Interface edits in a minibinder for a jujube receptor-like kinase

The surface that the binder covers consists of a short, exposed strand and the loops and small helices around it, with a mixture of hydrophobic and polar side chains. It belongs to the probable LRR receptor-like serine/threonine-protein kinase At1g53430 isoform X1 of Ziziphus jujuba. All structures and outcomes described here come from computation, and none has been measured in the laboratory.

The modelled target sequence is: MFSSLSNNRLSGSIPATFGNLKLLSSLKLGENNLTGTLPDTLGNLKSLSSLWLQSNYFTGDLPESYANLSGLYSFSISGNFLSGPFPNFIKSWTSIRTLSLYGNNFNGSISPEIFKLPNLANLMISDVSNTSFQFPKEAKSSYMTNL

The 74-residue minibinder starts as: MKKDLSKAFGISEKELDSLRDENVEINIYLIVPKDGELEVYRFDSYEDAVKARKEVREKYGLQAIIVYRLKIKQ

Each design is built on and compared with the parent sequence, meaning the best one so far.

The first design combines p.Ile11Glu and p.Glu15Tyr in a binder loop, where Ile11 rests against target Pro112 and Phe115, and Glu15 against the same proline. It comes out behind in the prediction. Neither new residue holds a steady contact, and the loss of hydrophobic cover at position 11 may contribute.

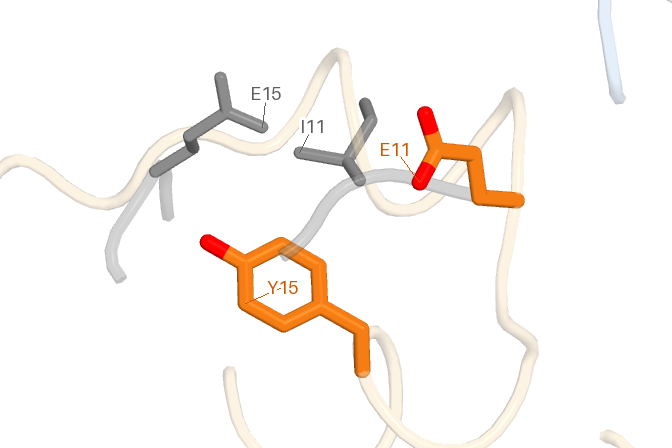
Edits p.Ile11Glu and p.Glu15Tyr, with the old binder laid onto the new pose, old side chains gray, new ones orange, and no target residue (otherwise blue) near enough to draw. Only one of the repeated predictions is pictured each time, with dashes for its possible hydrogen bonds; the text goes by what most predictions agree on, which may be fewer bonds.

The edits p.Pro33Ala and p.Ile65Gln alter the binder's first and third strands. Both original residues touch target Phe133, and the proline also meets target Pro136. The pair is predicted to boost binding and is carried forward. Binder Ala33 keeps the proline's contacts, while Gln65 adds hydrogen bonds to target Ser126 and the backbone of target Gly103 and Asn104. An amide can satisfy polar groups that isoleucine cannot, though either edit could account for the gain.

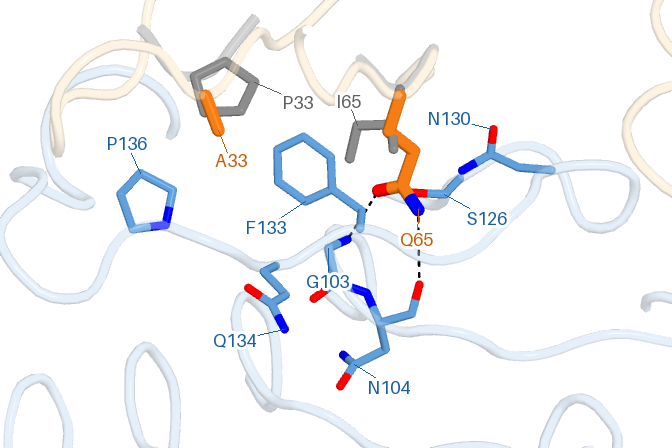
Edits p.Pro33Ala and p.Ile65Gln with target Gly103, Asn104, Ser126, Phe133 and Pro136.

Next, p.Lys7Leu replaces a helix residue with no steady target contact, and p.Gln63His a loop residue that touches target Phe133 and Gln134, hydrogen bonding to the latter's backbone. Predicted binding is essentially unchanged, and the parent sequence stays. Histidine keeps the packing without the hydrogen bond, suggesting that this bond is dispensable.

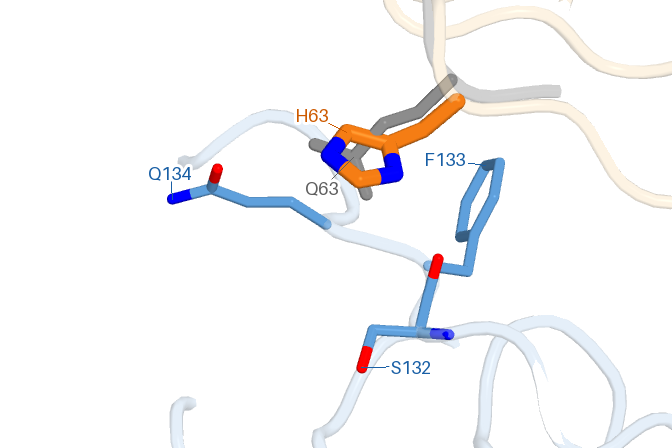
Edit p.Gln63His with target Ser132, Phe133 and Gln134.

The same p.Gln63His is then paired with p.Ala8Leu, at a first-helix alanine whose backbone bonds to that of target Val128. This design is a far poorer predicted binder. The leucine touches target Asp127 and the backbone bond is gone, while the histidine meets target Phe133 and Pro136. Because histidine is tolerated in the preceding design, bulk at position 8 is the likelier cause.

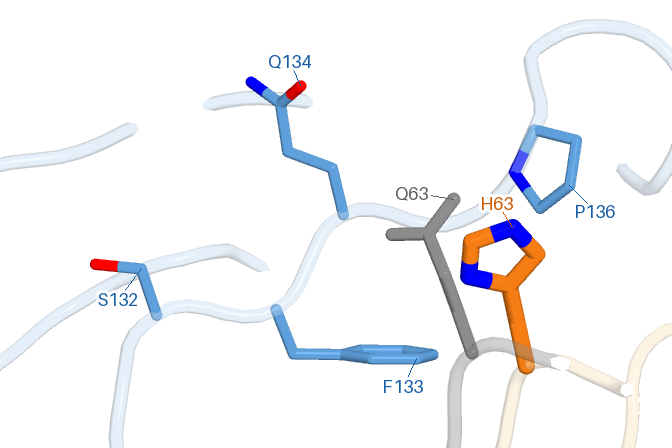
Edit p.Gln63His with target Ser132, Phe133, Gln134 and Pro136.

With p.Ser18Gly, the binder changes a loop serine that only grazes target Phe115 and Lys116. The design comes out ahead in the prediction and becomes the parent sequence. Glycine makes no steady contact itself, but binder Glu15 gains a backbone hydrogen bond to target Lys116, as some contacts elsewhere lapse. Glycine's conformational freedom may let the loop settle more favorably.

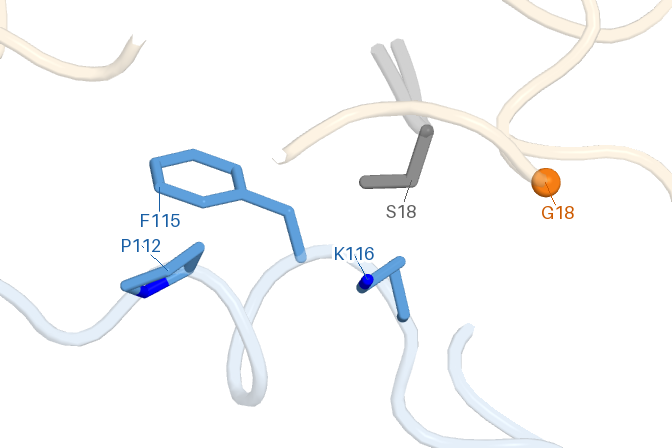
Edit p.Ser18Gly with target Pro112, Phe115 and Lys116.

The edit p.Glu15Phe replaces that glutamate, which also lies against target Pro112. It is predicted to diminish binding. Phenylalanine still reaches the proline but lacks the bond to target Lys116, so an aromatic ring appears to offer too little in exchange.

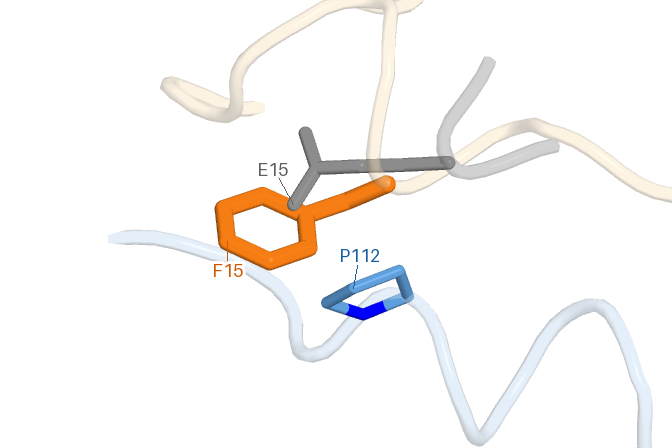
Edit p.Glu15Phe with target Pro112.

In the binder's second helix, p.Arg57Pro replaces an arginine at the fringe of target Asn130 and Thr131. The prediction is about level, and the edit is not kept. Proline has no steady contact, but binder Arg53 gains hydrogen bonds to target Ser129 and Thr131, perhaps offsetting any cost.

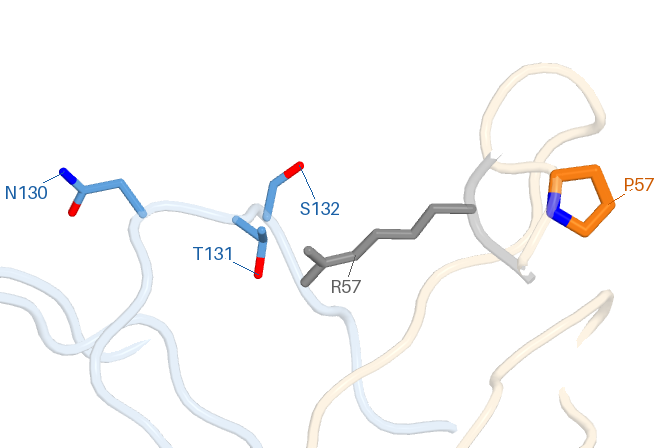
Edit p.Arg57Pro with target Asn130, Thr131 and Ser132.

Two strand residues that touch target Leu147 change in p.Tyr29Phe and p.Val40Leu, the valine also meeting target Tyr143. The design is predicted to bind more weakly. The phenylalanine has no steady contact and the leucine retains only target Leu147, suggesting that even conservative replacements can loosen this fit.

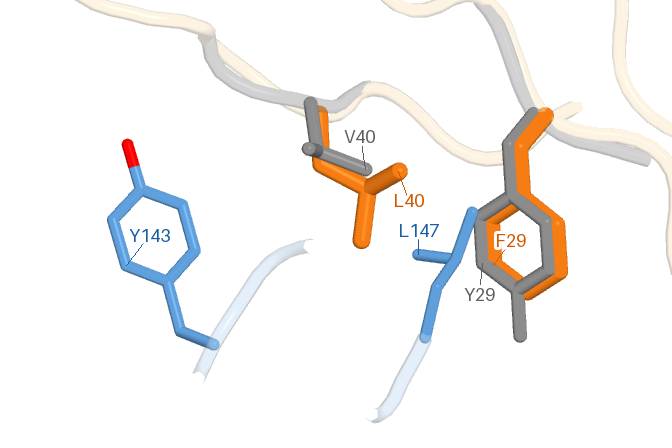
Edits p.Tyr29Phe and p.Val40Leu with target Tyr143 and Leu147.

Another design joins p.Leu16Ala, at a loop contact with target Phe115, to p.Tyr68Glu, where the third strand pairs with the backbone of target Ile125. It falls far behind in the prediction. No reliable bound arrangement emerges, so contacts cannot explain the result. Reduced hydrophobic cover and a negative charge near target Asp127 are both possible causes.

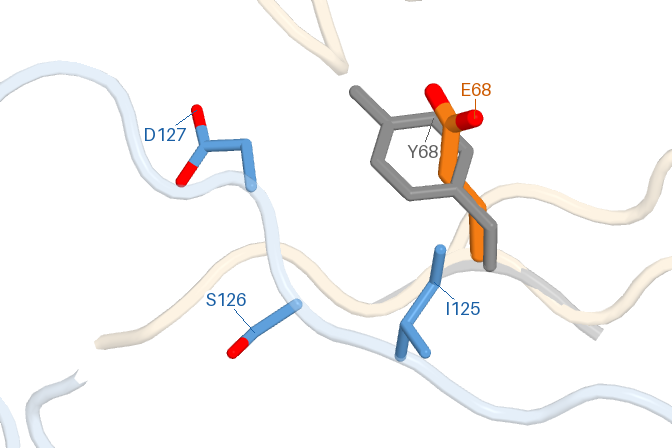
Edit p.Tyr68Glu with target Ile125, Ser126 and Asp127.

The edit p.Arg69Pro replaces a third-strand arginine that lies on target Met124 and hydrogen bonds to the backbone of target Leu147. Predicted binding diminishes sharply. Proline keeps the methionine contact but loses the bond, and its constrained backbone probably suits the strand poorly.

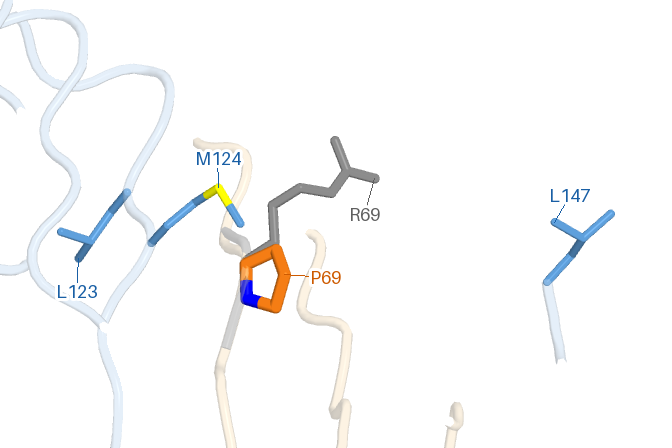
Edit p.Arg69Pro with target Leu123, Met124 and Leu147.

On the same strand, p.Ala64Ser accompanies p.Leu70Asn. The alanine brushes target Phe133, while the leucine contacts target Phe115 and Leu123 and pairs with the latter's backbone. This design is predicted to bind much more weakly. The serine remains peripheral, and the asparagine keeps the backbone pairing but loses target Phe115 as the binder shifts. A polar amide in a hydrophobic patch is a plausible cause, although it is not tested alone.

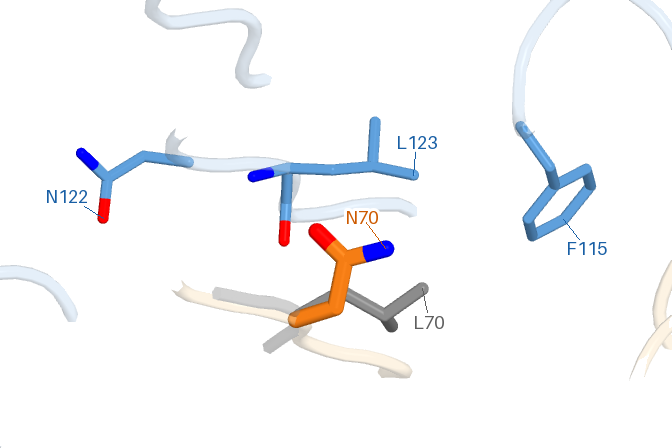
Edit p.Leu70Asn with target Phe115, Asn122 and Leu123.

The pair p.Glu15Gly and p.Leu70Pro changes that leucine again, along with the glutamate that contacts target Pro112 and Lys116. The result is a much poorer predicted binder, which cannot be placed on the target with confidence. Proline lacks the backbone hydrogen used in strand pairing, a possible explanation, but the glycine may also contribute.

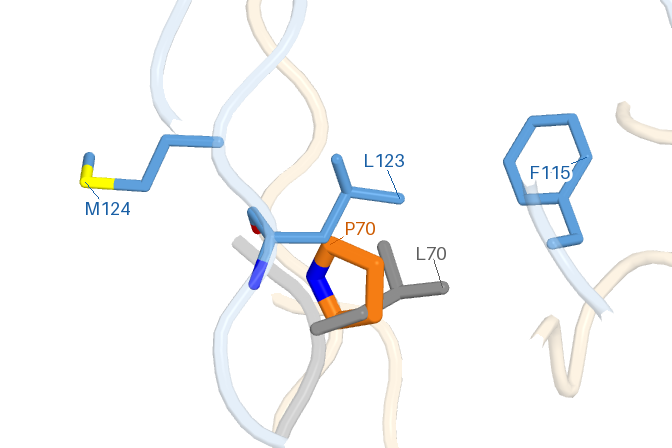
Edit p.Leu70Pro, laid onto the earlier design's pose, with target Phe115, Leu123 and Met124.

In the first helix, p.Phe9Ile replaces a ring that spans target Ile110, Phe115, Ile125, Ser126 and Asp127. The design comes out behind in the prediction. Isoleucine reaches only target Ile110 and Phe115, which suggests that this site needs reach as well as hydrophobicity.

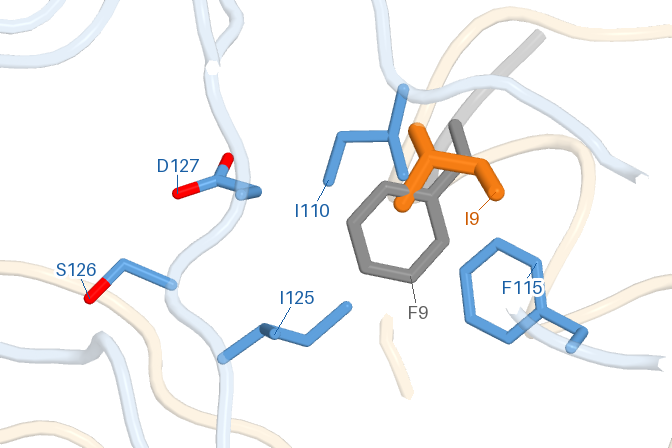
Edit p.Phe9Ile with target Ile110, Phe115, Ile125, Ser126 and Asp127.

At the binder's C terminus, p.Gln74Arg replaces a glutamine that touches target Asn119 and Leu120 and bonds to the backbone of target Leu117 and Leu120. Predicted binding holds steady, and the parent sequence is retained. Arginine preserves those bonds while leaning on target Pro118, so the two residues seem to serve equally.

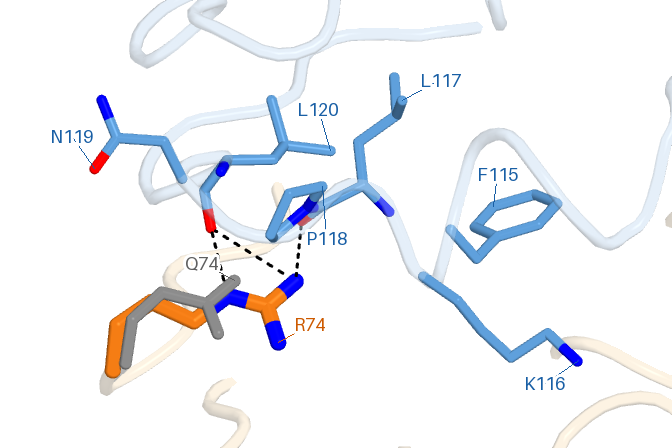
Edit p.Gln74Arg with target Leu117, Pro118, Asn119 and Leu120.

Nearby, p.Ile72Glu changes a strand residue that sits against target Leu120 and Ala121 and pairs with the alanine's backbone. Weaker binding is predicted. The pairing survives, but both this position and binder Gln74 lose an interaction with target Leu120, probably because a carboxylate is a poor partner for leucine.

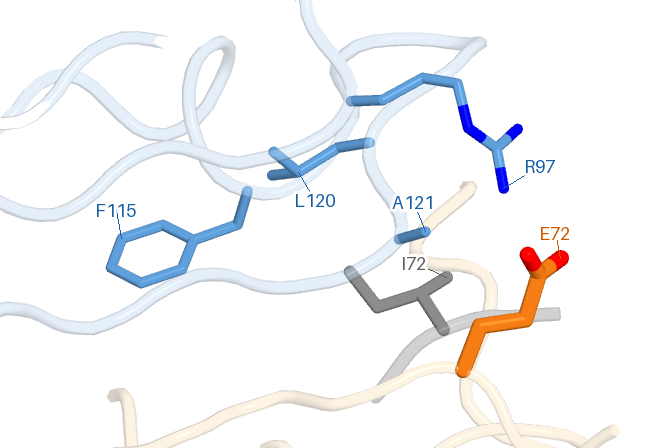
Edit p.Ile72Glu with target Arg97, Phe115, Leu120 and Ala121.

The edit p.Ile11Glu returns alongside p.Arg57Lys, changing the isoleucine on target Pro112 and Phe115 and the arginine that skims target Asn130 and Thr131. This is a poorer predicted binder. Lysine gains a hydrogen bond to target Thr131, but glutamate again has no steady contact, consistent with a need for hydrophobicity at position 11.

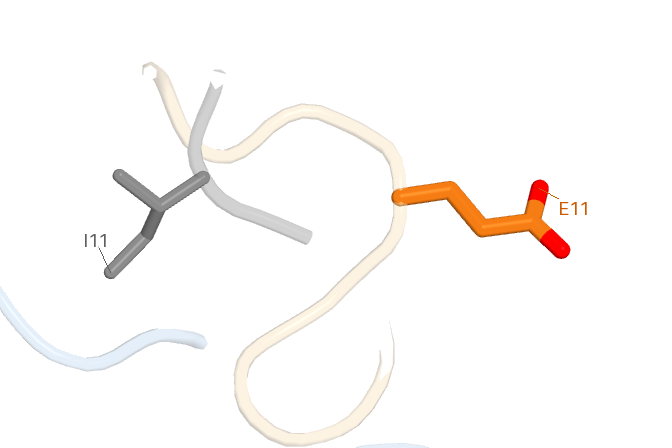
Edit p.Ile11Glu, with the old binder laid onto the new pose and no target residue near enough to draw.

In p.Ile31Leu and p.Tyr68Leu, leucines replace a first-strand contact with target Phe133 and the residue paired with the backbone of target Ile125. The design is predicted to bind more tightly and becomes the parent sequence. Binder Leu31 now meets target Tyr102, Leu68 preserves the pairing, and binder Tyr46 gains packing and a hydrogen bond with target Asp127. Local repacking may explain the gain, which cannot be assigned to either edit.

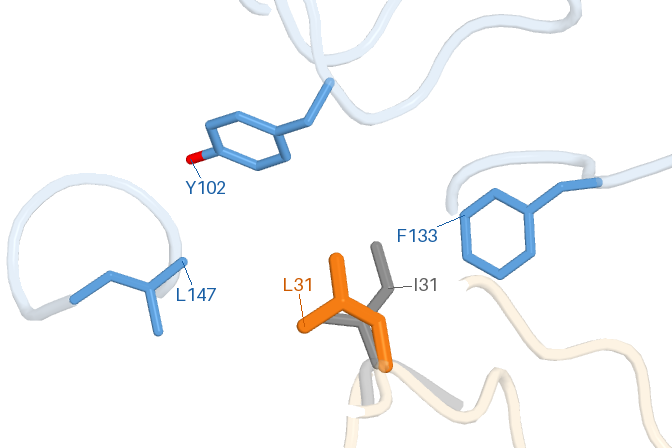
Edit p.Ile31Leu with target Tyr102, Phe133 and Leu147.

The combination of p.Leu19Arg and p.Arg57Lys changes a loop leucine in marginal contact with target Phe115 and an arginine that now touches and hydrogen bonds to target Thr131. It is predicted to diminish binding. The new arginine lies against target Phe115 and bonds to its backbone, but binder Leu5 and Phe9 lose that residue, and the lysine has no steady contact. These losses seem to outweigh the gains.

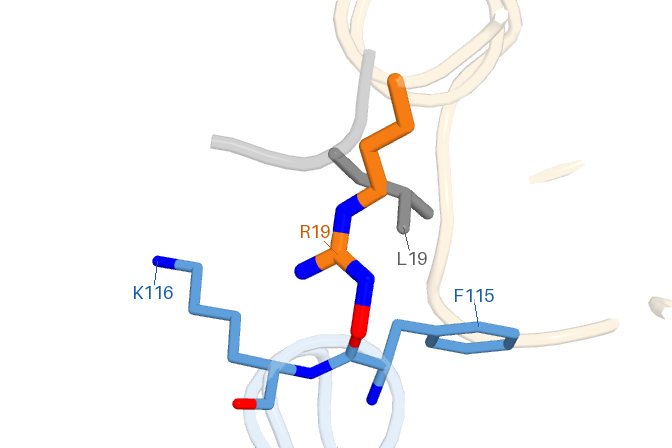
Edit p.Leu19Arg with target Phe115 and Lys116.

The best design overall carries p.Ser18Gly, p.Ile31Leu, p.Pro33Ala, p.Ile65Gln and p.Tyr68Leu. It is a far better predicted binder than the start, with a confidently modelled interface.

Its sequence is: MKKDLSKAFGISEKELDGLRDENVEINIYLLVAKDGELEVYRFDSYEDAVKARKEVREKYGLQAQIVLRLKIKQ

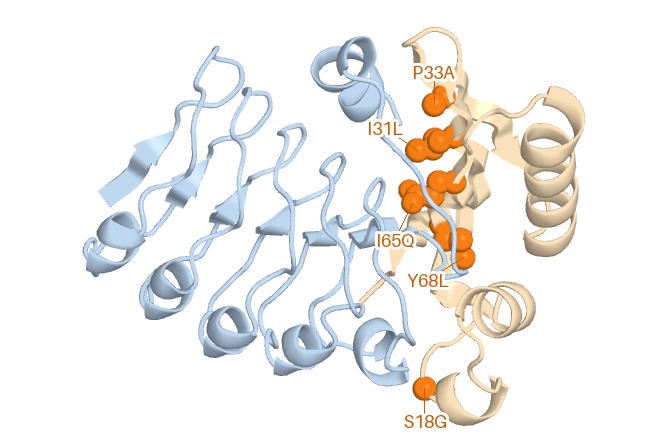
The final complex, with the target pale blue, the binder pale orange and side chains that differ from the start as orange spheres.

The predictions favor a binder whose third strand pairs with the target backbone through positions 66, 68, 70 and 72, and whose hydrophobic side chains cover the region of target Pro112, Phe115 and Leu120. That cover comes from a large aromatic at binder position 9 and aliphatic residues at 5, 11, 16, 70 and 72, with glycine preferred at loop position 18 and alanine at 8. On the polar part of the site, binder Gln65 bonds to the backbone of target Gly103 and Asn104, while binder Tyr46 and Arg53 engage target Asp127. Binder Gln65 and Ala33 are supported only as a pair, as are Leu31 and Leu68.

The predictions disfavor designs that put charged or polar residues at binder positions 11, 70 or 72, proline at 69 or 70, an aromatic at 15, or a smaller side chain at 9, although several of these edits are seen only in combination. Positions 7, 63 and 74 appear to tolerate the replacements tried.